Researcher: The target is a mobile element protein from Sporomusa, possibly just one domain of it. The site is a group of strands and their neighbouring loops.

Target sequence: MSKRAPTLLSGDCPHLKKRHSIIAIYRETYIPNQAVPHYQIEEIDCDYSDECGLEKCPIAENAPKHPPGIGRA

Starting minibinder, 75 residues: SNYIIIANPGFDIAELDKQLPKLAKKMLQLMPPEEIAAFLRANPEIREKFLPVAAEMAKTDPEVRKAYEELKKQL

Structure prediction before any mutation:
């Protein structure tokens, strides 16, 4: 069973040459025989995506594998 | 389980205020309403910002309105 978790990520944006925040959608996938789910960013929403031209966003590439707070009560 | 939908280290709280409409829309589109409600109950300061934003978007976006109405049933 998989869930999607919208998250706000911040990092250095080489296009804007400053720190910037984006919305990232993690997909949470449960893998048999693993206690911790697998997380992968499947989508980002950046205000500058039409202008940016980068194939891979460095903010998303450097994001934590386990987004903070997922799974907390 | 509840999500805390804030960010890697170095997160700027002013960015939450700026991004909240987009974040709220994604939460309403992608998360089950019971999980959103549990998150908001656990984070009343975020709830105070979230609900007015969601209500405003619901006026003009039927997909958001549907999700918002379901969320209200859980609160």
């Amino acid at each position: 069973m998989s869930k999607r978790a919208p998250t706000l990520l911040s990092g250095d944006c080489p296009h804007l040459k400053k720190r910037h925040s984006i919305i990232a959608i993690y997909r949470e996938t449960y893998i048999p025989n693993q206690a911790v789910p697998h997380y992968q960013i499947e989508e980002i929403d950046c205000d500058y995506s039409d202008e940016c031209g980068l194939e891979k966003c460095p903010i998303a590439e450097n994001a934590p594998k386990h987004p903070p707070g997922i799974g907390r009560a | 389980s509840n999500y805390i939908i804030i960010a890697n280290p170095g997160f700027d709280i002013a960015e939450l205020d700026k991004q909240l409409p987009k974040l709220a829309k994604k939460m309403l589109q992608l998360m089950p309403p019971e999980e959103i409600a549990a998150f908001l109950r656990a984070n009343p300061e975020i709830r105070e910002k979230f609900l007015p934003v969601a209500a405003e978007m619901a006026k003009t976006d039927p997909e958001v309105r549907k999700a918002y109405e379901e969320l209200k049933k859980q609160l």

Modeller: Every structure and outcome here is a computed prediction, untested by experiment. Changed residues belong to the binder, and the partners they touch belong to the target.

Researcher: Suppose we swap in E15→V, K26→F and M27→N, all in helix 1. E15 rests on target S21, M27 on P6, and K26 on P6 and I25 while pairing with E43. Is that a predicted upgrade?

Modeller: No, a downgrade, so the start remains the running best. No reliable binding arrangement emerges. Losing a salt bridge and nonpolar cover for target P6 may both contribute.

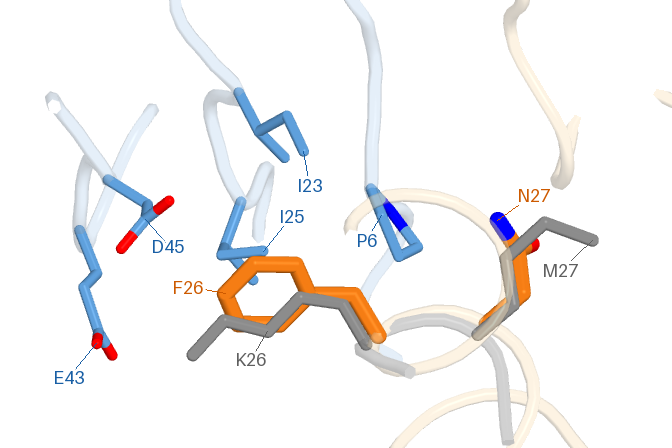
K26→F and M27→N near target P6, I25 and E43, with old side chains gray, new ones orange and target residues blue. In every panel, a dashed line is a polar contact in that particular model; only those that persist from model to model count as bonds in the text.

Researcher: Loop residue I6 grazes target L8 and P68, and E35 in helix 2 pairs with K3. True or false: I6→V with E35→Y is expected to outperform the running best.

Modeller: False, they tie, and neither change is kept. V6 only brushes the target and Y35 finds no steady partner, suggesting that salt bridge matters little here.

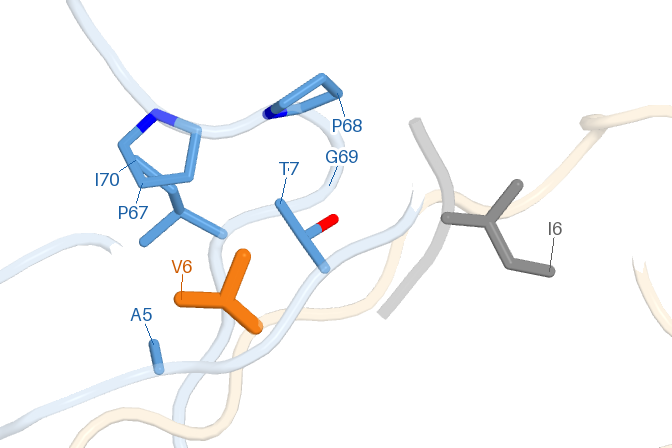
I6→V near target T7 and P68, with the old binder overlaid on the new pose.

Researcher: Loop residue Y3 skims target G69 through R72, while helical L28 and A67 have no steady contact. With Y3→I, L28→I and A67→V, which way does predicted binding move?

Modeller: Probably nowhere, so the start stands. I3 brushes target K3 through A5. Binder I6 gains a backbone hydrogen bond with target L8 and packing on P67, without evident benefit.

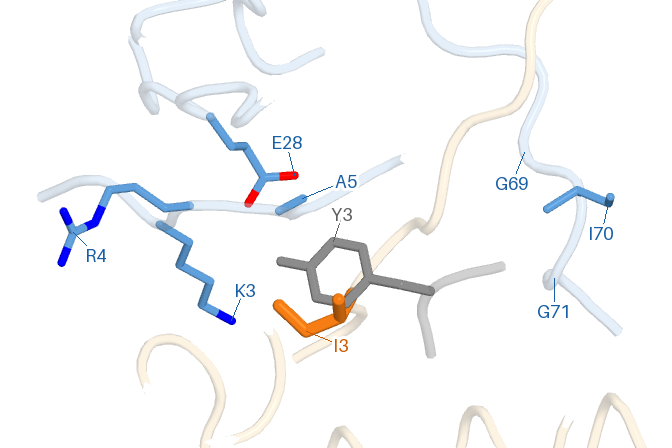
Y3→I with target K3 through A5 and G69 through G71.

Researcher: Take N8→D, D12→L and K22→W. In the loop, N8 grazes target L8, S10 and P68, and D12 has no steady partner. Helical K22 lies against target I23 and pairs with D45 and D47. Is modelled binding stronger or weaker?

Modeller: Much weaker, with no dependable placement, so the changes are dropped. Bulky, uncharged tryptophan plausibly suits those aspartates poorly, though its effect isn't isolated.

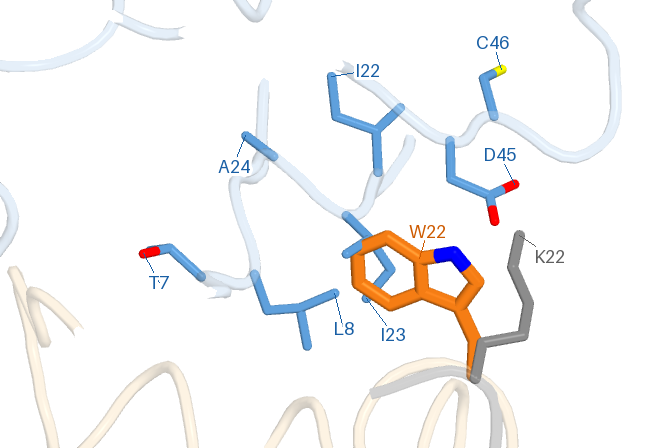
K22→W near target I23 and D45, with the variant overlaid on the earlier pose.

Researcher: At the binder's tip, S1 grazes target K3, and Y3 skims the G69 loop. Is S1→D with Y3→V a predicted improvement?

Modeller: No, roughly equal, and the start stays. Neither new residue holds a contact, and binder K22 loses its packing on target D45. The tip seems to contribute little in this design.

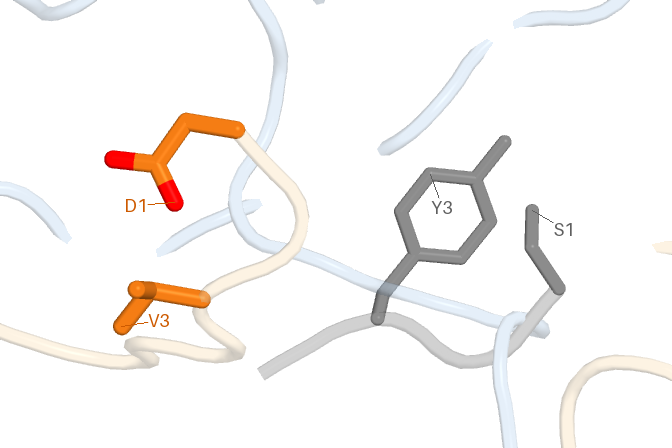
Y3→V and S1→D, with the old binder overlaid on the new pose.

Researcher: Loop residue A7 brushes target P68. Q19 in helix 1 rests on L8 and hydrogen-bonds to the S21 backbone. Do A7→G and Q19→K make the modelled binder stickier?

Modeller: Yes, stickier, and both enter the running best. G7 forms a backbone hydrogen bond with target L8. K19 keeps glutamine's contacts, adding packing on S21 and a salt bridge to D47. Glycine may let the loop approach the strand, while lysine complements a nearby negative charge.

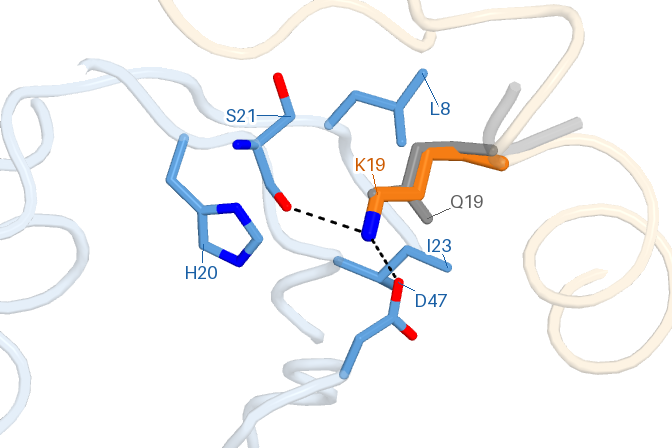
Q19→K among target L8, S21 and D47.

Researcher: Suppose we add G10→D and K19→D. G10's loop backbone hydrogen-bonds to target R19, and K19 engages L8, S21 and D47. Is an upgrade expected?

Modeller: No, a downgrade, and neither is kept. D10 has no steady contact, and D19 retains only target L8. Aspartate at 19 probably repels D47, and the loop may need glycine's flexibility at 10.

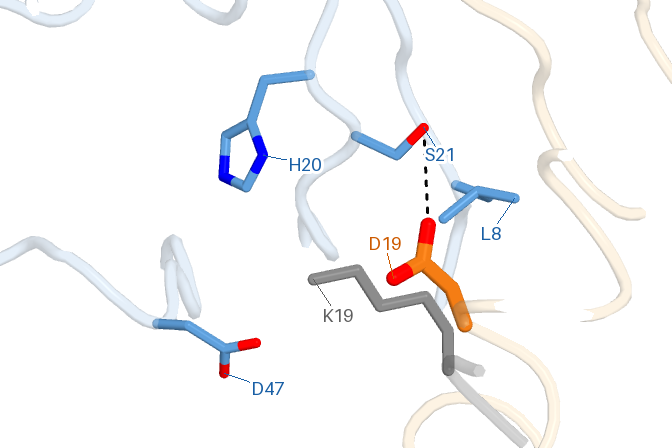
K19→D beside target L8, S21 and D47.

Researcher: G7 bonds to the target L8 backbone, and M31, just past helix 1, covers P6. True or false: G7→Y with M31→E should outperform the running best in the predictions.

Modeller: False, it badly underperforms and is discarded. It finds no convincing placement. Tyrosine might crowd the strand, while glutamate puts charge against a nonpolar proline.

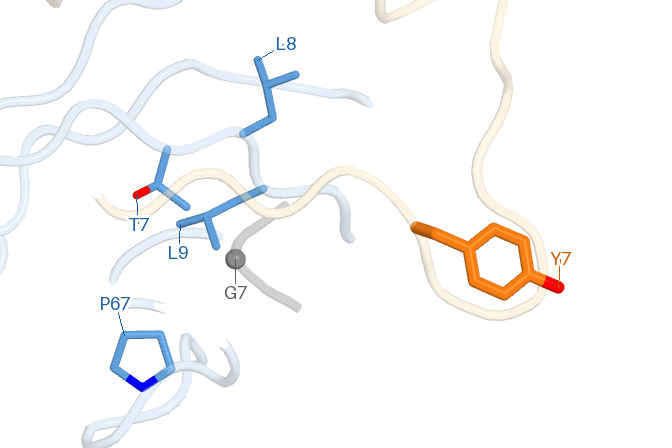
G7→Y near target T7, L8 and L9, with the variant overlaid on the earlier pose.

Researcher: Y3 now rests on target A5, and G7 bonds to L8. K26 spans target P6, I23, I25 and D45 and pairs with E43. Where do Y3→V, G7→T and K26→N send computed binding?

Modeller: Downward, most likely, so the running best holds. V3 and T7 make only glancing contacts, and N26 keeps just target P6. Asparagine lacks lysine's reach and charge, and branched threonine may hinder backbone pairing.

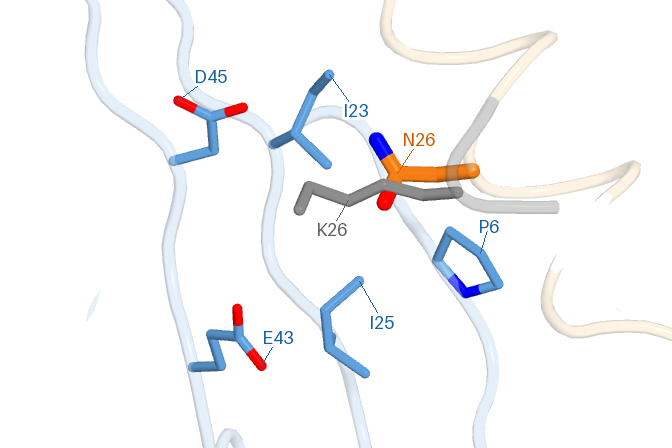
K26→N near target P6, I25, E43 and D45.

Researcher: Consider K19→M, L23→I and D61→N. K19 engages target L8, S21 and D47, L23 in helix 1 sits on P6 and L8, and loop residue D61 has no steady partner. Is predicted binding stronger or weaker?

Modeller: Stronger, and all three carry forward. M19 gives up the polar bonds but lies against target L8, S21 and I22. Binder I23 meets target P6, T7, L8 and I23, and binder I5 also settles on L8. A closer nonpolar fit may outweigh the lost salt bridge, though no single change can take the credit.

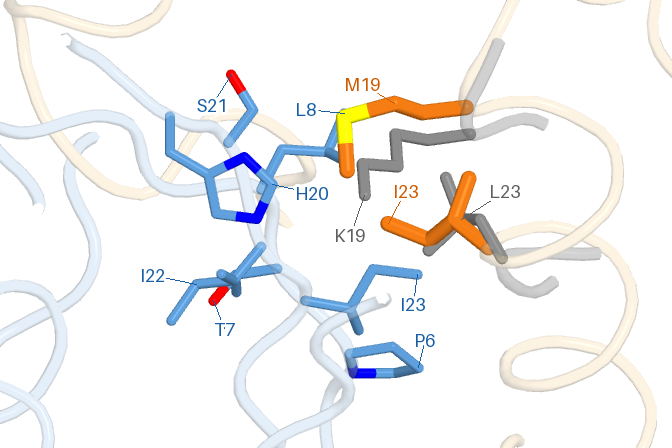
K19→M and L23→I against target P6, L8, S21, I22 and I23.

Researcher: N8 now touches target L9 and P64 and hydrogen-bonds to the S10 backbone, while M19 covers L8, S21 and I22. Is N8→H with M19→L predicted to be an improvement?

Modeller: No, a large step backward, and both are dropped. H8 sits on target P68 instead, L19 misses I22, and binder Y3 and G7 lose their hydrogen bonds to the strand. Asparagine may help position the whole loop, and leucine may lack methionine's reach.

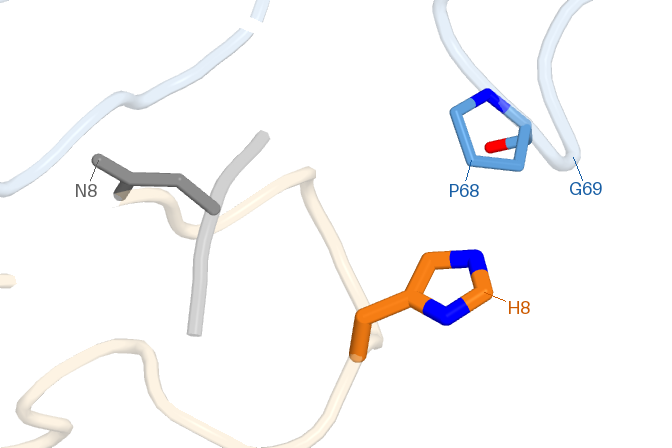
N8→H near target P68 and G69, with the old binder overlaid on the new pose.

Researcher: Loop residue I4 lies on target P68 and G69, and E15 hydrogen-bonds to S21. Are I4→M and E15→M expected to make the binder stickier?

Modeller: Yes, stickier, giving a new running best. M4 keeps the same partners, M15 only grazes S21, and binder F11 loses contact with target S10. These contacts don't explain the gain.

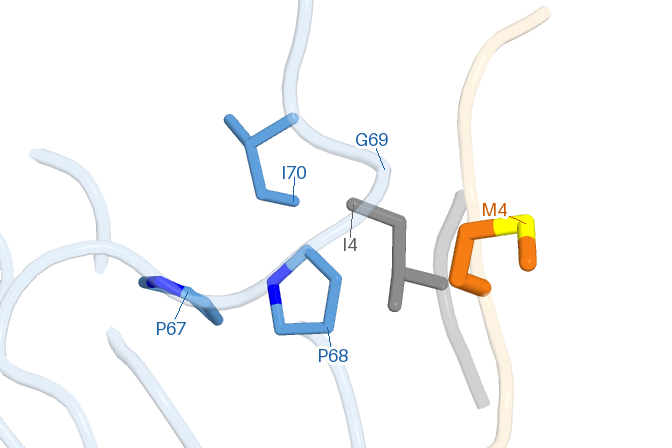
I4→M beside target P67 through I70.

Researcher: Suppose this step brings G10→D, M15→E and M19→T. G10 bonds to target R19, M15 brushes S21, and M19 covers L8, S21 and I22. Is that a computed upgrade?

Modeller: No, a steep downgrade, so nothing carries over. E15 rests on target S21, but D10 loses its partner and T19 reaches only L8. Binder Y3 also leaves target P6. Threonine may be too short, and aspartate may again distort the loop.

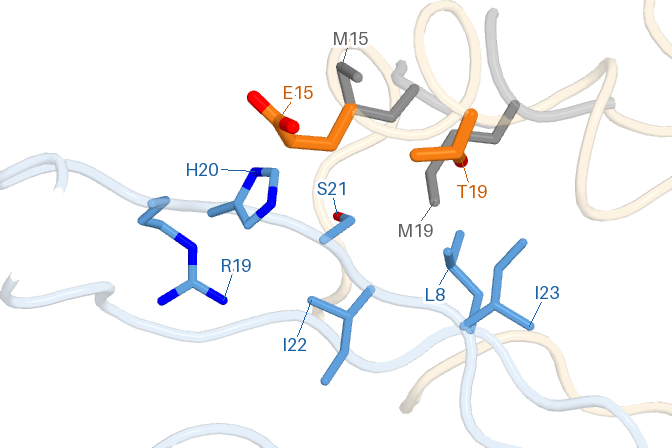
M19→T and M15→E near target L8, S21 and I22.

Researcher: L30, late in helix 1, lies on target R4 and I25, and M19 on L8, S21 and I22. True or false: M19→Q with L30→S is predicted to outperform the running best.

Modeller: False, it falls far short and is set aside. Q19 keeps target L8 and hydrogen-bonds to S21 but misses I22, while S30 merely skims R4 and P6. The added polar bonds apparently cannot replace the lost packing.

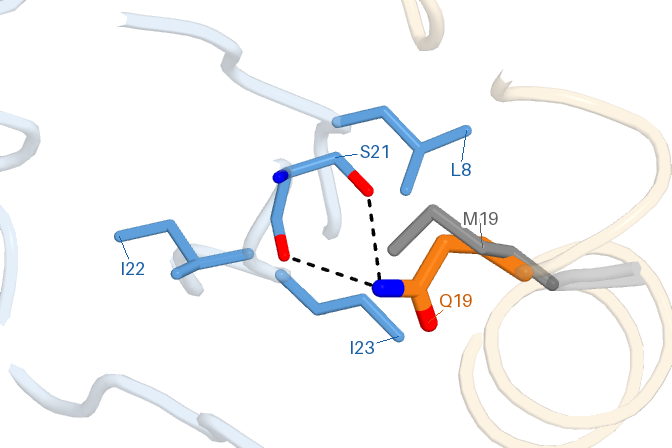
M19→Q beside target L8, S21 and I22.

Researcher: Loop residue I5 holds target L8 through packing and a backbone hydrogen bond, and N8 engages L9, S10 and P64. If the running best acquires I5→V and N8→H, where does modelled binding go?

Modeller: Sharply downward, most likely, so neither stays. V5 moves to target T7, P67 and P68, and H8 hardly reaches P68. The loop seems to slip off its strand partners. Histidine at 8 is a recurring suspect, though it has not appeared alone.

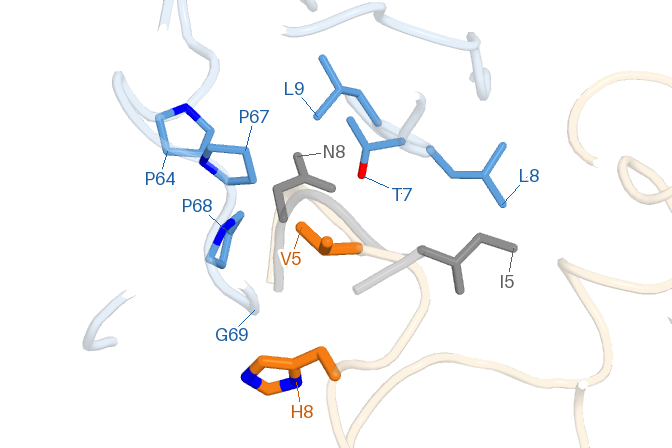
I5→V and N8→H among target T7, L8, L9, P64 and P68.

Researcher: Y3 lies on target A5 and P6 and hydrogen-bonds to the P6 backbone. K22 touches target I23 and pairs with D45 and D47. Is Y3→F with K22→I a stronger or weaker binder by prediction?

Modeller: Far weaker, and it is dropped. No trustworthy arrangement appears. Phenylalanine lacks tyrosine's hydroxyl and isoleucine lacks lysine's charge, so either loss could be responsible.

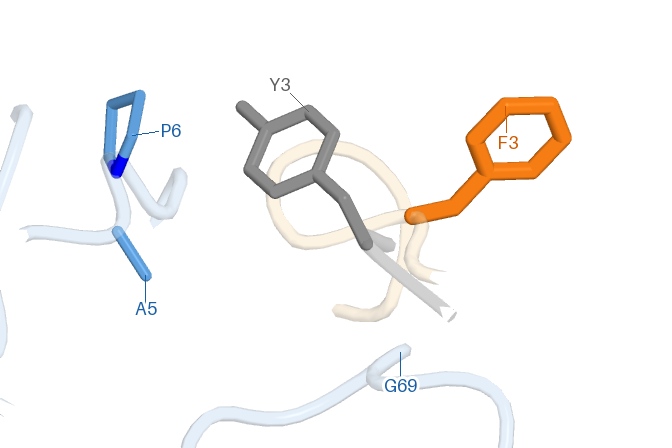
Y3→F near target A5, P6 and G69.

Researcher: G7 pairs with the target L8 backbone, and loop residue F11 covers L8 and L9. Is G7→A with F11→A an expected improvement?

Modeller: No, a long step backward, leaving the running best unchanged. The binder shifts, A7 only brushes target P68, G69 and R72, and A11 holds nothing steadily. An added methyl may obstruct the backbone's approach, while removing the ring takes away nonpolar cover.

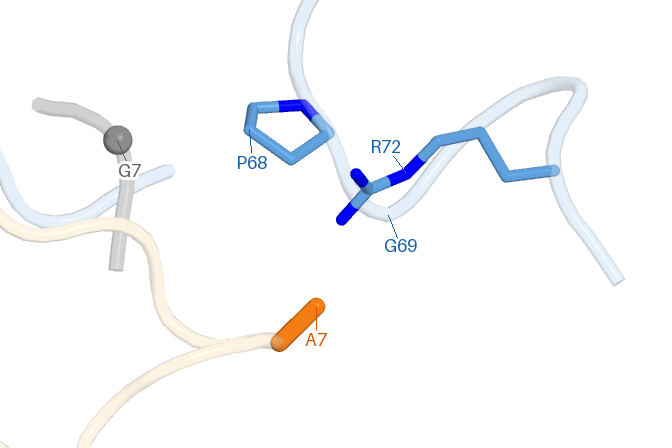
G7→A near target P68, G69 and R72, with the old binder overlaid on the new pose.

Researcher: I5 grips target L8, and L30 rests on R4 and I25. Do I5→T and L30→Y make the modelled binder stickier?

Modeller: No, much less sticky, so both go. Y30 keeps leucine's partners, adding target P6 and a hydrogen bond to E43. But the binder shifts and T5 loses the backbone bond to L8. Loosening the loop may cost more than the helix gains.

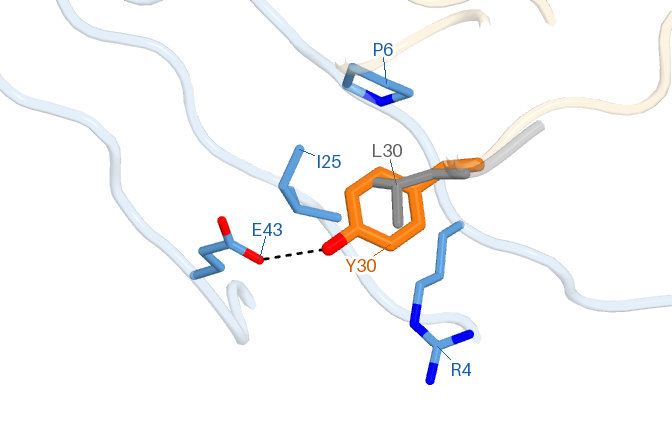
L30→Y among target R4, P6, I25 and E43.

Researcher: Suppose we swap in Y3→I, F11→I and I23→W. Y3 holds target A5 and P6, F11 covers L8 and L9, and binder I23 meets target P6, T7, L8 and I23. Is that a predicted upgrade?

Modeller: No, a major downgrade, and none is kept. W23 hydrogen-bonds to the target P6 backbone but loses L8. The binder shifts, I3 moves to target N62 through P64, I11 disengages, and binder I5 and G7 lose their backbone bonds. Tryptophan's bulk may displace a loop already missing its aromatic anchors.

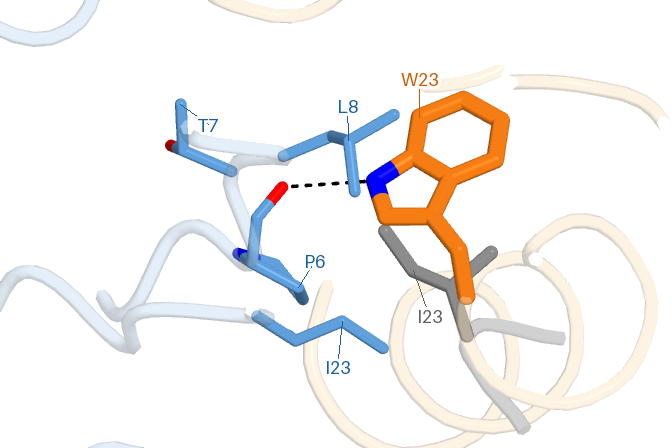
Binder I23→W against target P6, T7, L8 and I23.

Researcher: Which design is best overall?

Modeller: The one carrying I4→M, A7→G, E15→M, Q19→M, L23→I and D61→N. It is predicted to bind far better than the start, with a confidently modelled interface.

Its sequence: SNYMIIGNPGFDIAMLDKMLPKIAKKMLQLMPPEEIAAFLRANPEIREKFLPVAAEMAKTNPEVRKAYEELKKQL

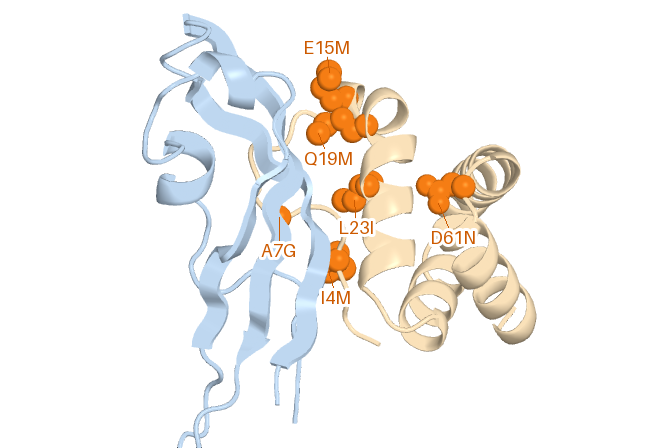
The whole final complex, with the target pale blue, the binder pale orange and side chains that differ from the start as orange spheres.

Researcher: What does this target want from a binder?

Modeller: The predictions favor a loop lying along the target strand, with binder I5 and G7 bonding to the L8 backbone. Around them, they favor tyrosine at 3 for target P6, asparagine at 8 for S10, glycine at 10 for R19, and an aromatic ring at 11 over L8 and L9.

On helix 1, they favor nonpolar methionine at 19, isoleucine at 23 and leucine at 30, with binder M27 and M31 covering target P6. Lysines at 22 and 26 meet the acidic patch of target E43, D45 and D47. Methionines at 4 and 15 are favored as a pair, for unclear reasons.

They disfavor side chains at 7, histidine at 8, aspartate at 10, short polar residues at 19, and removing either lysine. New contacts that come with a displaced loop do not pay off. Because the changes come in groups, each preference for a single position remains an inference.